Student: The target is a bacterial thioredoxin family protein, with this sequence: MKEVKLFMFDGCPHCRRAQELIDAILAEHPEYARVPLTVIDERLHPEVADQHDYYYVPTLFVGGEKLMEGAPSREAIEKVFARAVEA

The starting nanobody, numbered sequentially along the chain, is: QVQLQESGGGLVQPGGSLRLSCAASGDVSKIRWVGWYRQSPGKQRELVATIDFDGDTYHVYSVKGRFTISRENAKNAWYLQMNSLKPEDTGVYYCHAKLRGGGGSWGQGTQVTVSS

The predicted pose of the binder on its target:
Amino acid sequence: MKEVKLFMFDGCPHCRRAQELIDAILAEHPEYARVPLTVIDERLHPEVADQHDYYYVPTLFVGGEKLMEGAPSREAIEKVFARAVEA
Amino acid sequence: QVQLQESGGGLVQPGGSLRLSCAASGDVSKIRWVGWYRQSPGKQRELVATIDFDGDTYHVYSVKGRFTISRENAKNAWYLQMNSLKPEDTGVYYCHAKLRGGGGSWGQGTQVTVSS
Repeated sequence: MKEVKLFMFDGCPHCRRAQELIDAILAEHPEYARVPLTVIDERLHPEVADQHDYYYVPTLFVGGEKLMEGAPSREAIEKVFARAVEA
Repeated sequence: QVQLQESGGGLVQPGGSLRLSCAASGDVSKIRWVGWYRQSPGKQRELVATIDFDGDTYHVYSVKGRFTISRENAKNAWYLQMNSLKPEDTGVYYCHAKLRGGGGSWGQGTQVTVSS
């Protein structure tokens, strides 16, 4: 089981949507609720953000692998958590 | 790749003003957003303000209404206009550029001292 990292910044509409979808998915899938989730504001923690290769927020990583970048979808986020549990 | 140079710091009395500059050189087309950060003695570096490629700005609550981040594209330069300065604003001010495709750059810092 690998950590999921969400890169975002406060005030980003797509980032808010991604967090809403994550909340909904975790509520519906108890098996995903055990996955470590770290939410990183790229503007507050540029030193962490600089260590990751991405262009747009929101972006989701599983371990060191980028799986979703940009406009979020429920399907893409479900695949992120499924990958994290499988690891 | 991208190098940043700050300038404009100094000693100023409370209520005074300063304008910080951040000049970028190198592959400046990679810059996704620029931020000003500050580090007070004995504290961790903290966010002050950001401006993204589209010109959207954010200022932390403690400086909102007093500080203004801006950009001059023709000069590859970013500014922090600091008005109504308080002793609490004392610190080393750094500019940071987040780059597309990973990575970021920091300037060397410029000292701002607000004291009677």

Tutor: All the structures and binding outcomes we discuss are computed predictions, not measurements.

Student: What does Asp52Asn do in the binder's CDR2?

Tutor: It is predicted to be damaging. Both side chains only graze the target's Arg43. Removing a negative charge near that arginine may weaken a longer-range attraction, though the direct contacts reveal little. Asp52 stays.

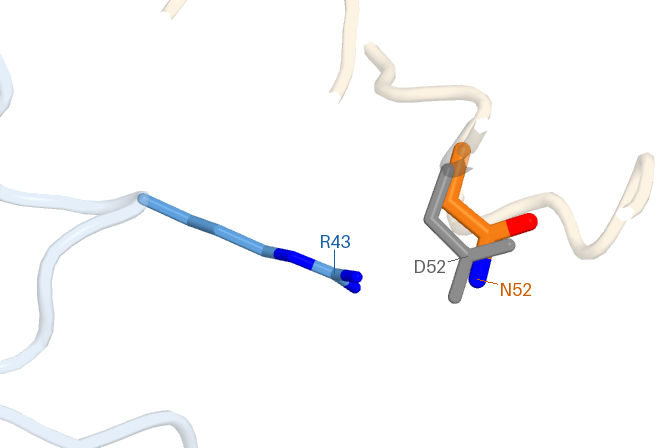
Asp52Asn near the target's Arg43, with the old side chain gray, the new one orange and target residues blue. Throughout, dashed lines are the polar contacts of just the one model drawn; some don't hold up in repeat predictions, and the text doesn't count them.

Student: What about Trp33Glu in CDR1 together with Arg100Val in CDR3?

Tutor: The pair gives a predicted loss. Trp33 lies against the target's Glu42 and Arg43 and hydrogen-bonds to Glu42. Glutamate forms a salt bridge with Arg43, but also puts a negative charge beside Glu42. Valine, like Arg100 before it, touches the target's Tyr55, while the binder's Lys98 loses contact with the target's Ala49. Either change could be responsible, and neither is kept.

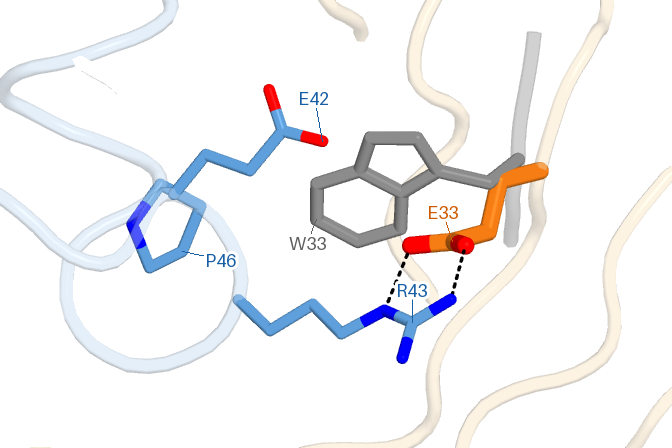
Trp33Glu with the target's Glu42, Arg43 and Pro46.

Student: How does Gly102Pro in CDR3 fare?

Tutor: It is predicted to be advantageous. Glycine only skims the target's Asp50, His52, Asp53 and Tyr54, whereas the proline ring settles against Asp53. Proline also restricts the backbone, which may help hold this glycine-rich loop in a shape that suits the target. This variant becomes the working design.

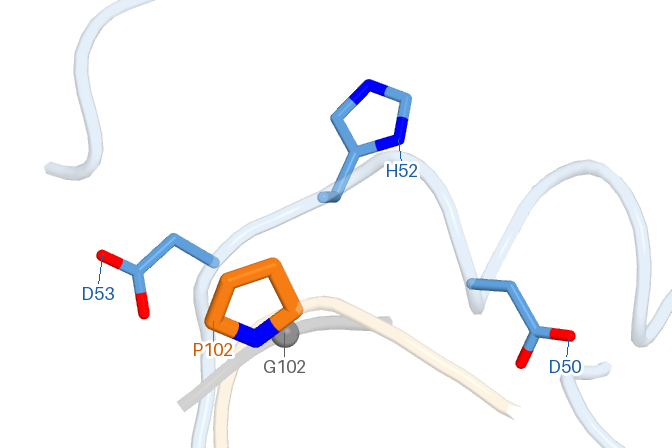
Gly102Pro with the target's Asp50, His52 and Asp53.

Student: Suppose we combine Trp33Phe with His96Tyr in CDR3?

Tutor: That is a predicted loss. Phenylalanine still rests on the target's Glu42 and Arg43, but lacks the ring NH that lets tryptophan hydrogen-bond to Glu42. Tyrosine preserves histidine's contact with the target's Pro46 and its hydrogen bond to Asp50, and also presses against Asp50, which the binder's Lys98 stops touching. The two effects cannot be separated, and both changes are dropped.

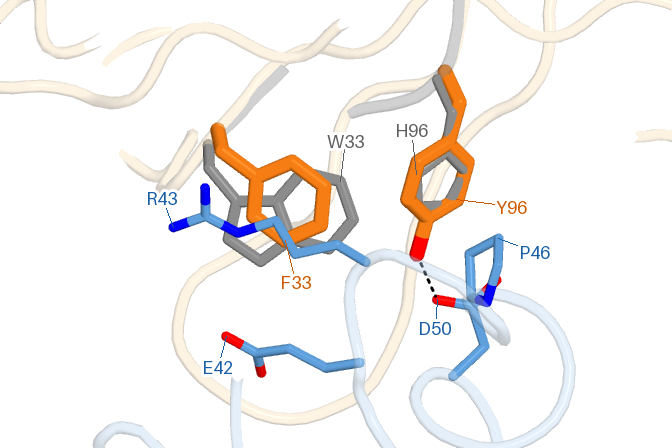
Trp33Phe and His96Tyr with the target's Glu42, Arg43, Pro46 and Asp50.

Student: And Lys98Gln, also in CDR3?

Tutor: The change is predicted to be damaging. Lysine lies along the target's Ala49, Asp50 and Tyr54. Glutamine trades those contacts for a hydrogen bond to the Ala49 backbone. A long, positively charged side chain probably suits this acidic stretch better than a shorter, neutral one.

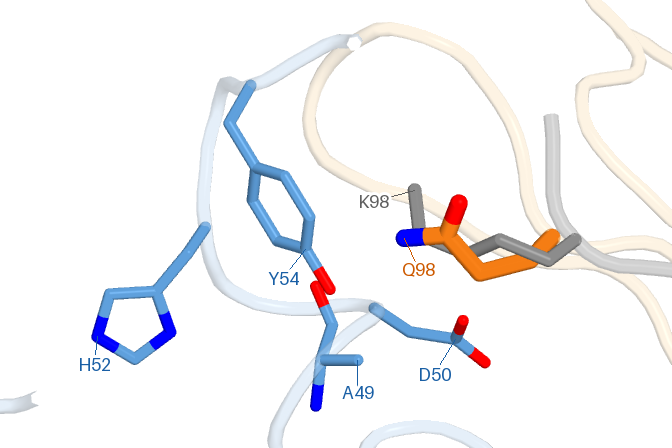
Lys98Gln with the target's Ala49, Asp50, His52 and Tyr54.

Student: What happens with Gly104Ile, further along that loop?

Tutor: A predicted loss follows. Glycine sits just within reach of the target's Asp50, while isoleucine finds no lasting contact with the target. The binder's Lys98 also comes away from Asp50, so the added bulk may disturb the loop.

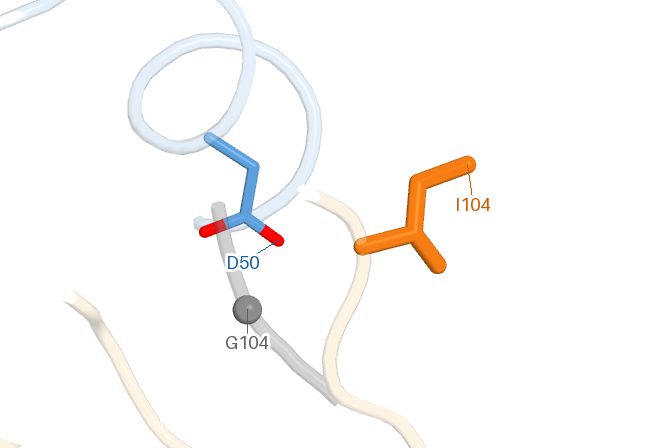
Gly104Ile near the target's Asp50.

Student: What about Gly104Thr?

Tutor: Threonine is predicted to be damaging too. It brushes the target's Asp50 much as glycine does, but Lys98 again loses its contact there. A backbone hydrogen bond in the working design, between the binder's Gly101 and the target's Tyr54, also disappears. The cost seems to fall on neighboring loop residues.

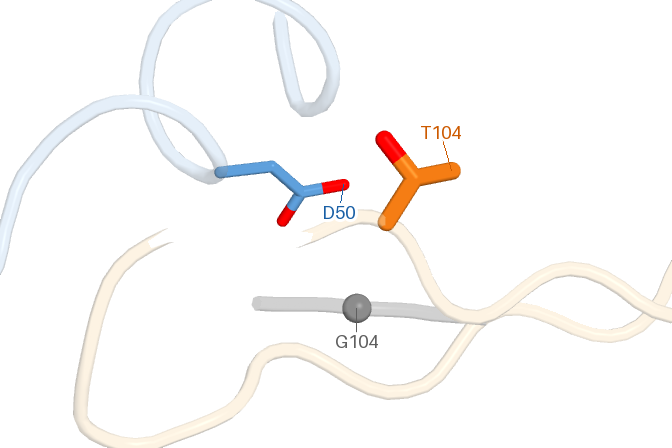
Gly104Thr near the target's Asp50.

Student: How does Lys98Tyr compare with the working design?

Tutor: It brings a large predicted loss. Tyrosine keeps lysine's contacts with the target's Ala49 and Tyr54 and adds a hydrogen bond to Tyr54, but no longer touches Asp50. Like glutamine, it gives up the positive charge, and its rigid ring may be harder to accommodate. In neither variant does a new hydrogen bond make up for replacing lysine.

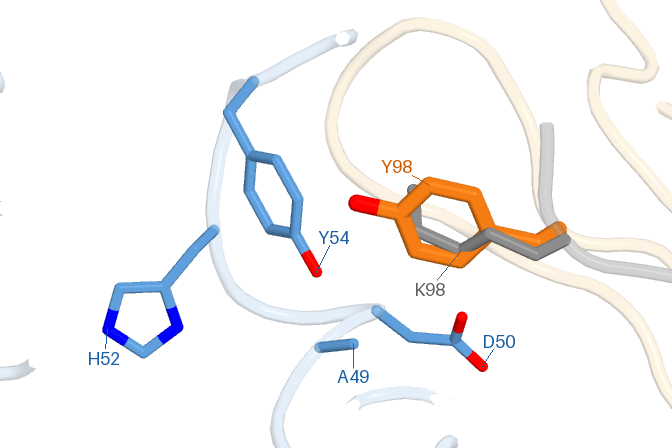
Lys98Tyr with the target's Ala49, Asp50, His52 and Tyr54.

Student: And Gly104Asn?

Tutor: The prediction is a loss. Asparagine makes fuller contact with the target's Asp50 than glycine does, yet the backbone hydrogen bond from the binder's Gly101 to the target's Tyr54 goes. A closer local fit may come at the expense of the loop's overall placement.

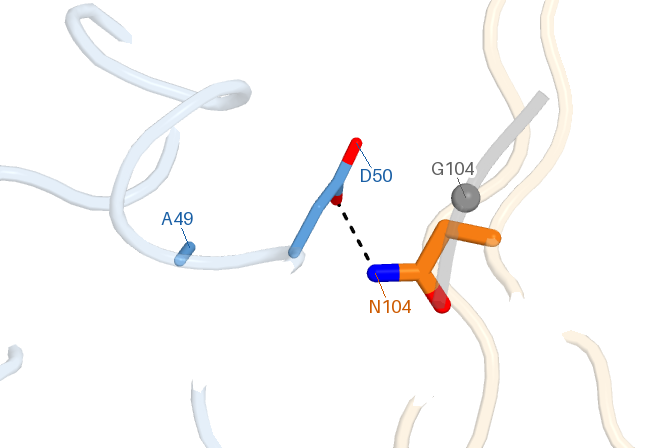
Gly104Asn with the target's Ala49 and Asp50.

Student: Back in CDR1, what does Trp33Tyr do?

Tutor: It is predicted to be damaging. Tyrosine still lies against the target's Glu42 and Arg43, and its hydrogen bond goes to the backbone of Glu42. The contacts are so similar to tryptophan's that they do not clearly explain the result.

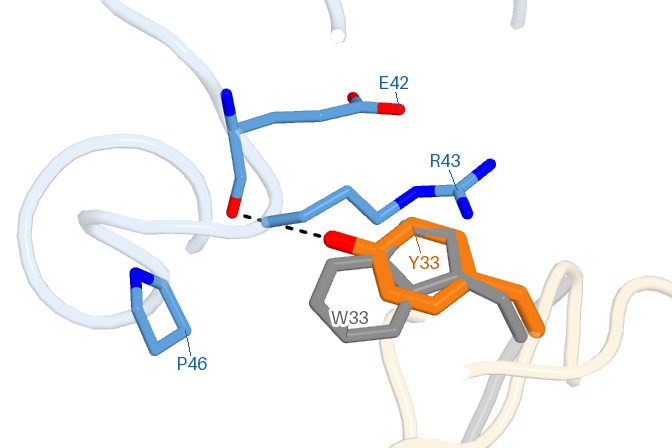
Trp33Tyr with the target's Glu42, Arg43 and Pro46.

Student: What is the outcome for Gly104Lys?

Tutor: It is a predicted loss. Despite its positive charge, the new lysine forms no salt bridge with the target's Asp50 and, like glycine, only grazes it. Meanwhile the binder's Lys98 loses its own contact with that aspartate.

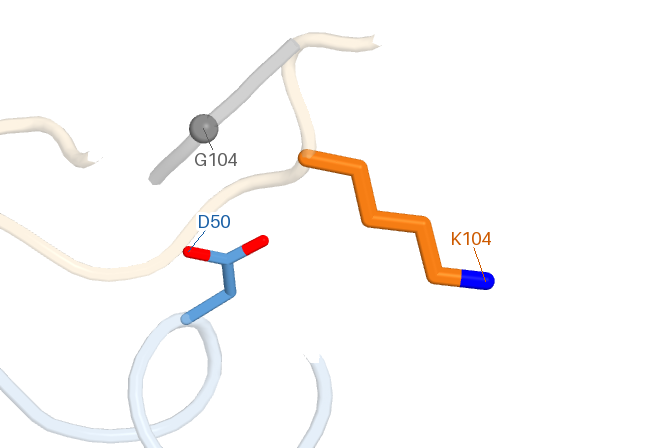
Gly104Lys near the target's Asp50.

Student: And Gly104Leu?

Tutor: Leucine is also predicted to be damaging. Its contact with the target's Asp50 is as faint as glycine's, and Lys98 again lifts off that residue. Since nonpolar, polar and charged replacements all fare worse, I infer that the loop needs glycine's small size or backbone freedom here. Gly104 stays.

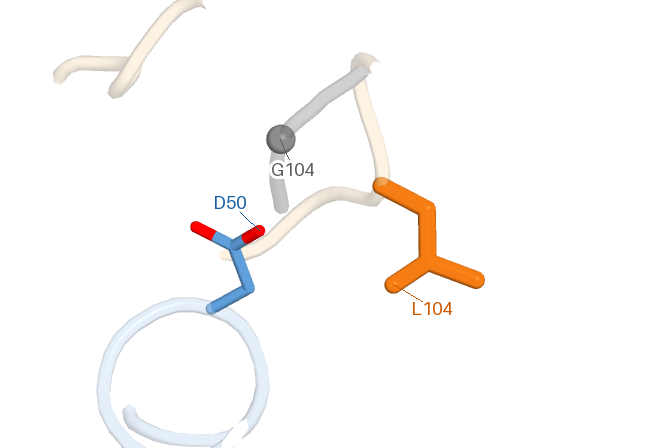
Gly104Leu near the target's Asp50.

Student: What does Ser29Glu do in CDR1?

Tutor: It is predicted to be tolerated, with essentially no difference from the working design. Neither serine nor glutamate makes a sustained contact with the target, which probably explains why the added charge matters so little. The working design keeps serine.

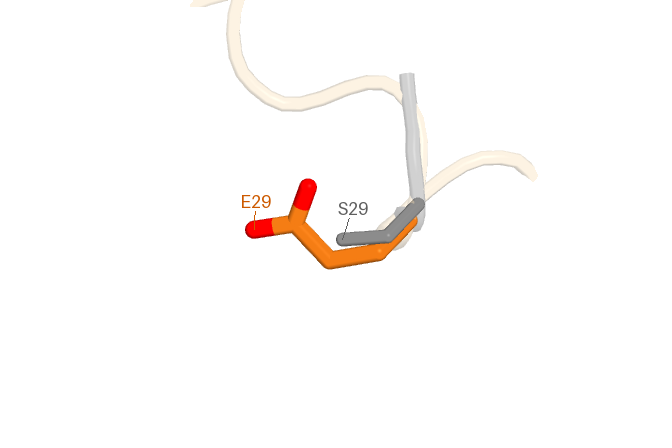
Ser29Glu, with no target residue close enough to be drawn.

Student: How about Trp33His?

Tutor: That change gives a predicted loss. Histidine still touches the target's Glu42, but gives up tryptophan's hydrogen bond to it and the contact with Arg43. The smaller, more polar ring may cover this patch less well, so it is not adopted.

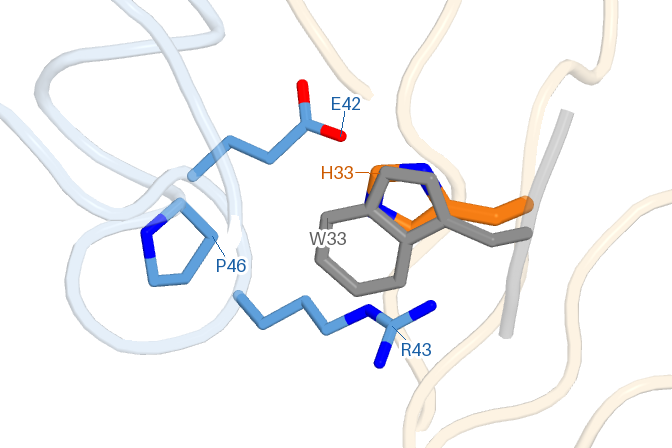
Trp33His with the target's Glu42, Arg43 and Pro46.

Student: What happens with Arg100Trp in CDR3?

Tutor: There is a predicted gain. Arginine rests on the target's Tyr55 alone, whereas tryptophan reaches both Tyr55 and Tyr56. A broad aromatic ring plausibly suits these neighboring tyrosines. Elsewhere, the binder's Arg32 is no longer close to the like-charged Arg43 of the target, and Trp33 loses its hydrogen bond to the target's Glu42. Trp100 joins Pro102 in the working design.

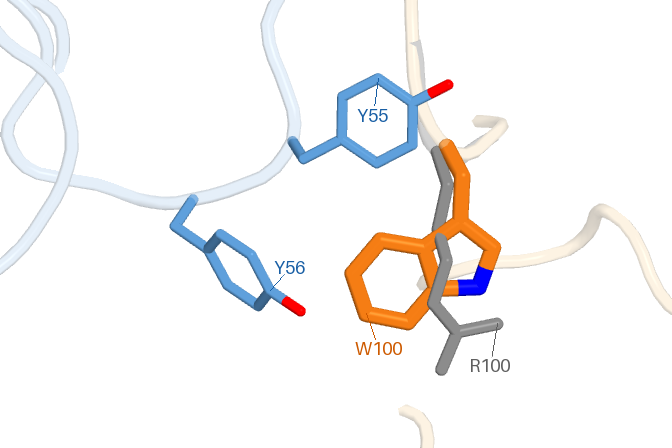
Arg100Trp with the target's Tyr55 and Tyr56.

Student: And next door, Gly101Arg?

Tutor: It is predicted to be severely damaging. Arginine lies against the target's Asp53 and forms a salt bridge with it, but glycine's backbone hydrogen bond to Tyr54 is lost, and the new charge sits near the target's Lys66. The binder's Trp100 also loses the target's Tyr56, and Arg32 is back near Arg43. The salt bridge apparently cannot repay the disruption, so Gly101 stays.

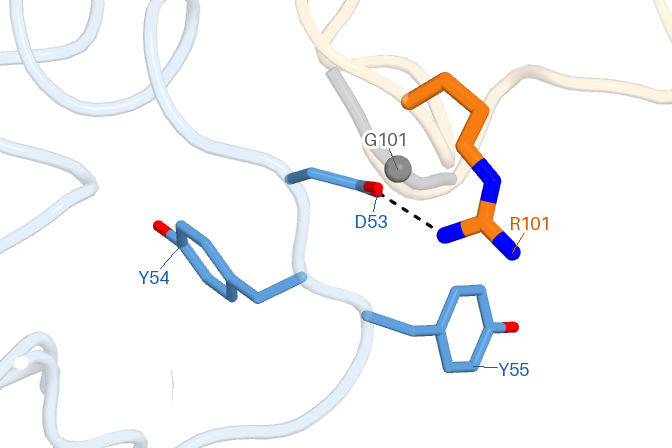
Gly101Arg with the target's Asp53, Tyr54 and Tyr55.

Student: What about Pro102Lys together with Gly103Tyr in the same loop?

Tutor: Together they produce a large predicted loss. Lysine extends proline's contact with the target's Asp53 to Gln51 and His52. Tyrosine, however, only skims Asp50, where Gly103 makes a backbone-to-backbone hydrogen bond, and Trp100 slips off the target's Tyr56. In CDR1, Arg32 gains contact with the target's Tyr55 and Trp33 regains its hydrogen bond to Glu42. CDR3 may be seated less well, but neither change can be blamed alone, and both are dropped.

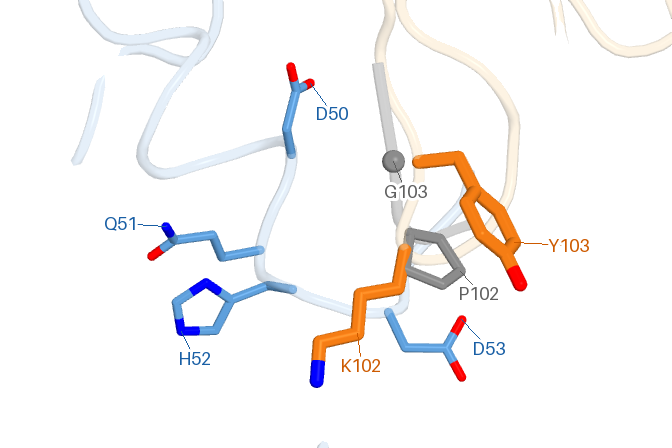
Pro102Lys and Gly103Tyr with the target's Asp50, Gln51, His52 and Asp53.

Student: How does Trp33Val fare together with Gly103His?

Tutor: The combination is predicted to be advantageous. Valine keeps tryptophan's contact with the target's Arg43 and gives up the one with Glu42, where the hydrogen bond is already absent in the working design. Histidine preserves glycine's backbone hydrogen bond to the target's Asp50. The binder's Lys98 loses Asp50, and Arg32 again sits near Arg43. These contacts do not explain the gain, and neither change appears alone, so the credit belongs to the pair. Both are carried forward.

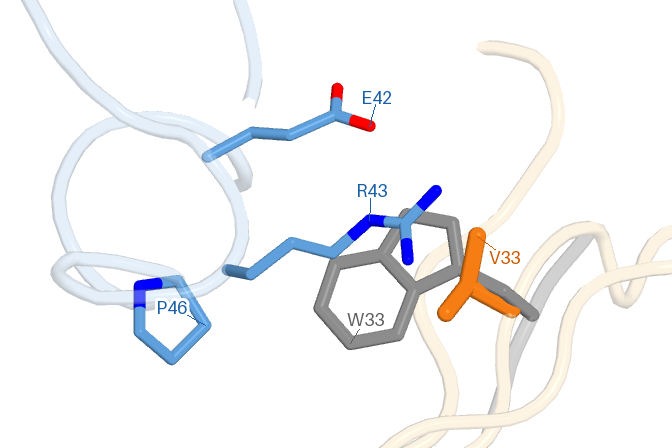
Trp33Val with the target's Glu42, Arg43 and Pro46.

Student: Which design is best overall?

Tutor: The one carrying Trp33Val, Arg100Trp, Gly102Pro and Gly103His. It shows a large predicted gain over the start, and its interface is modelled with confidence. Its sequence is: QVQLQESGGGLVQPGGSLRLSCAASGDVSKIRVVGWYRQSPGKQRELVATIDFDGDTYHVYSVKGRFTISRENAKNAWYLQMNSLKPEDTGVYYCHAKLWGPHGSWGQGTQVTVSS

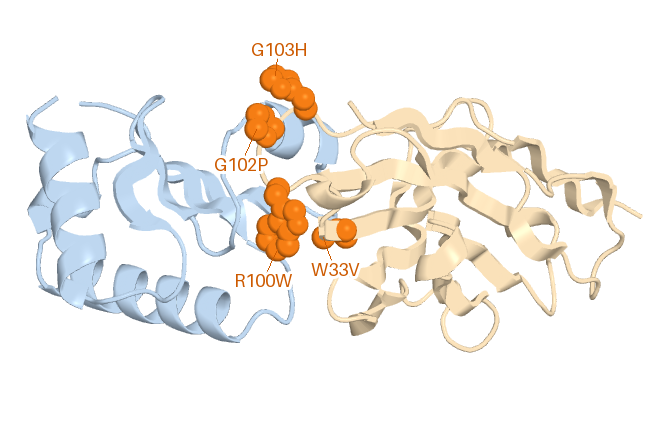
The whole final complex, with the target pale blue, the binder pale orange and the side chains that differ from the start as orange spheres.

Student: So what does this target want from a binder?

Tutor: The predictions favor covering the target from Glu42 to Tyr56. Around the loop residues Glu42 to Leu44, the binder's Arg32 forms a salt bridge with Glu42 and also reaches the Tyr55 backbone. Thr50 hydrogen-bonds to Arg43, Tyr37 bonds to that arginine's backbone, and Val33 and Leu47 supply nonpolar contact, with Leu47 also touching Leu44. The target's helical Pro46 meets the rings of Tyr37, His96 and Trp106, and His96 hydrogen-bonds to the target's Asp50. Most of these binder residues are never varied, so their roles rest on the modelled structure.

In CDR3, the predictions favor lysine at 98 against the target's Ala49 and Tyr54, tryptophan at 100 across Tyr55 and Tyr56, and proline at 102 against Asp53. They favor preserving the backbone hydrogen bonds from binder positions 101 and 103 to the target's Tyr54 and Asp50, with glycine at 101 and 104. Valine at 33 and histidine at 103 are supported only as a pair.

They disfavor asparagine at binder position 52, tyrosine or histidine at 33, glutamine or tyrosine at 98, and every side chain tried at 104. Above all, they argue against adding a salt bridge or a local contact at the cost of the backbone hydrogen bonds that appear to seat CDR3 on the target.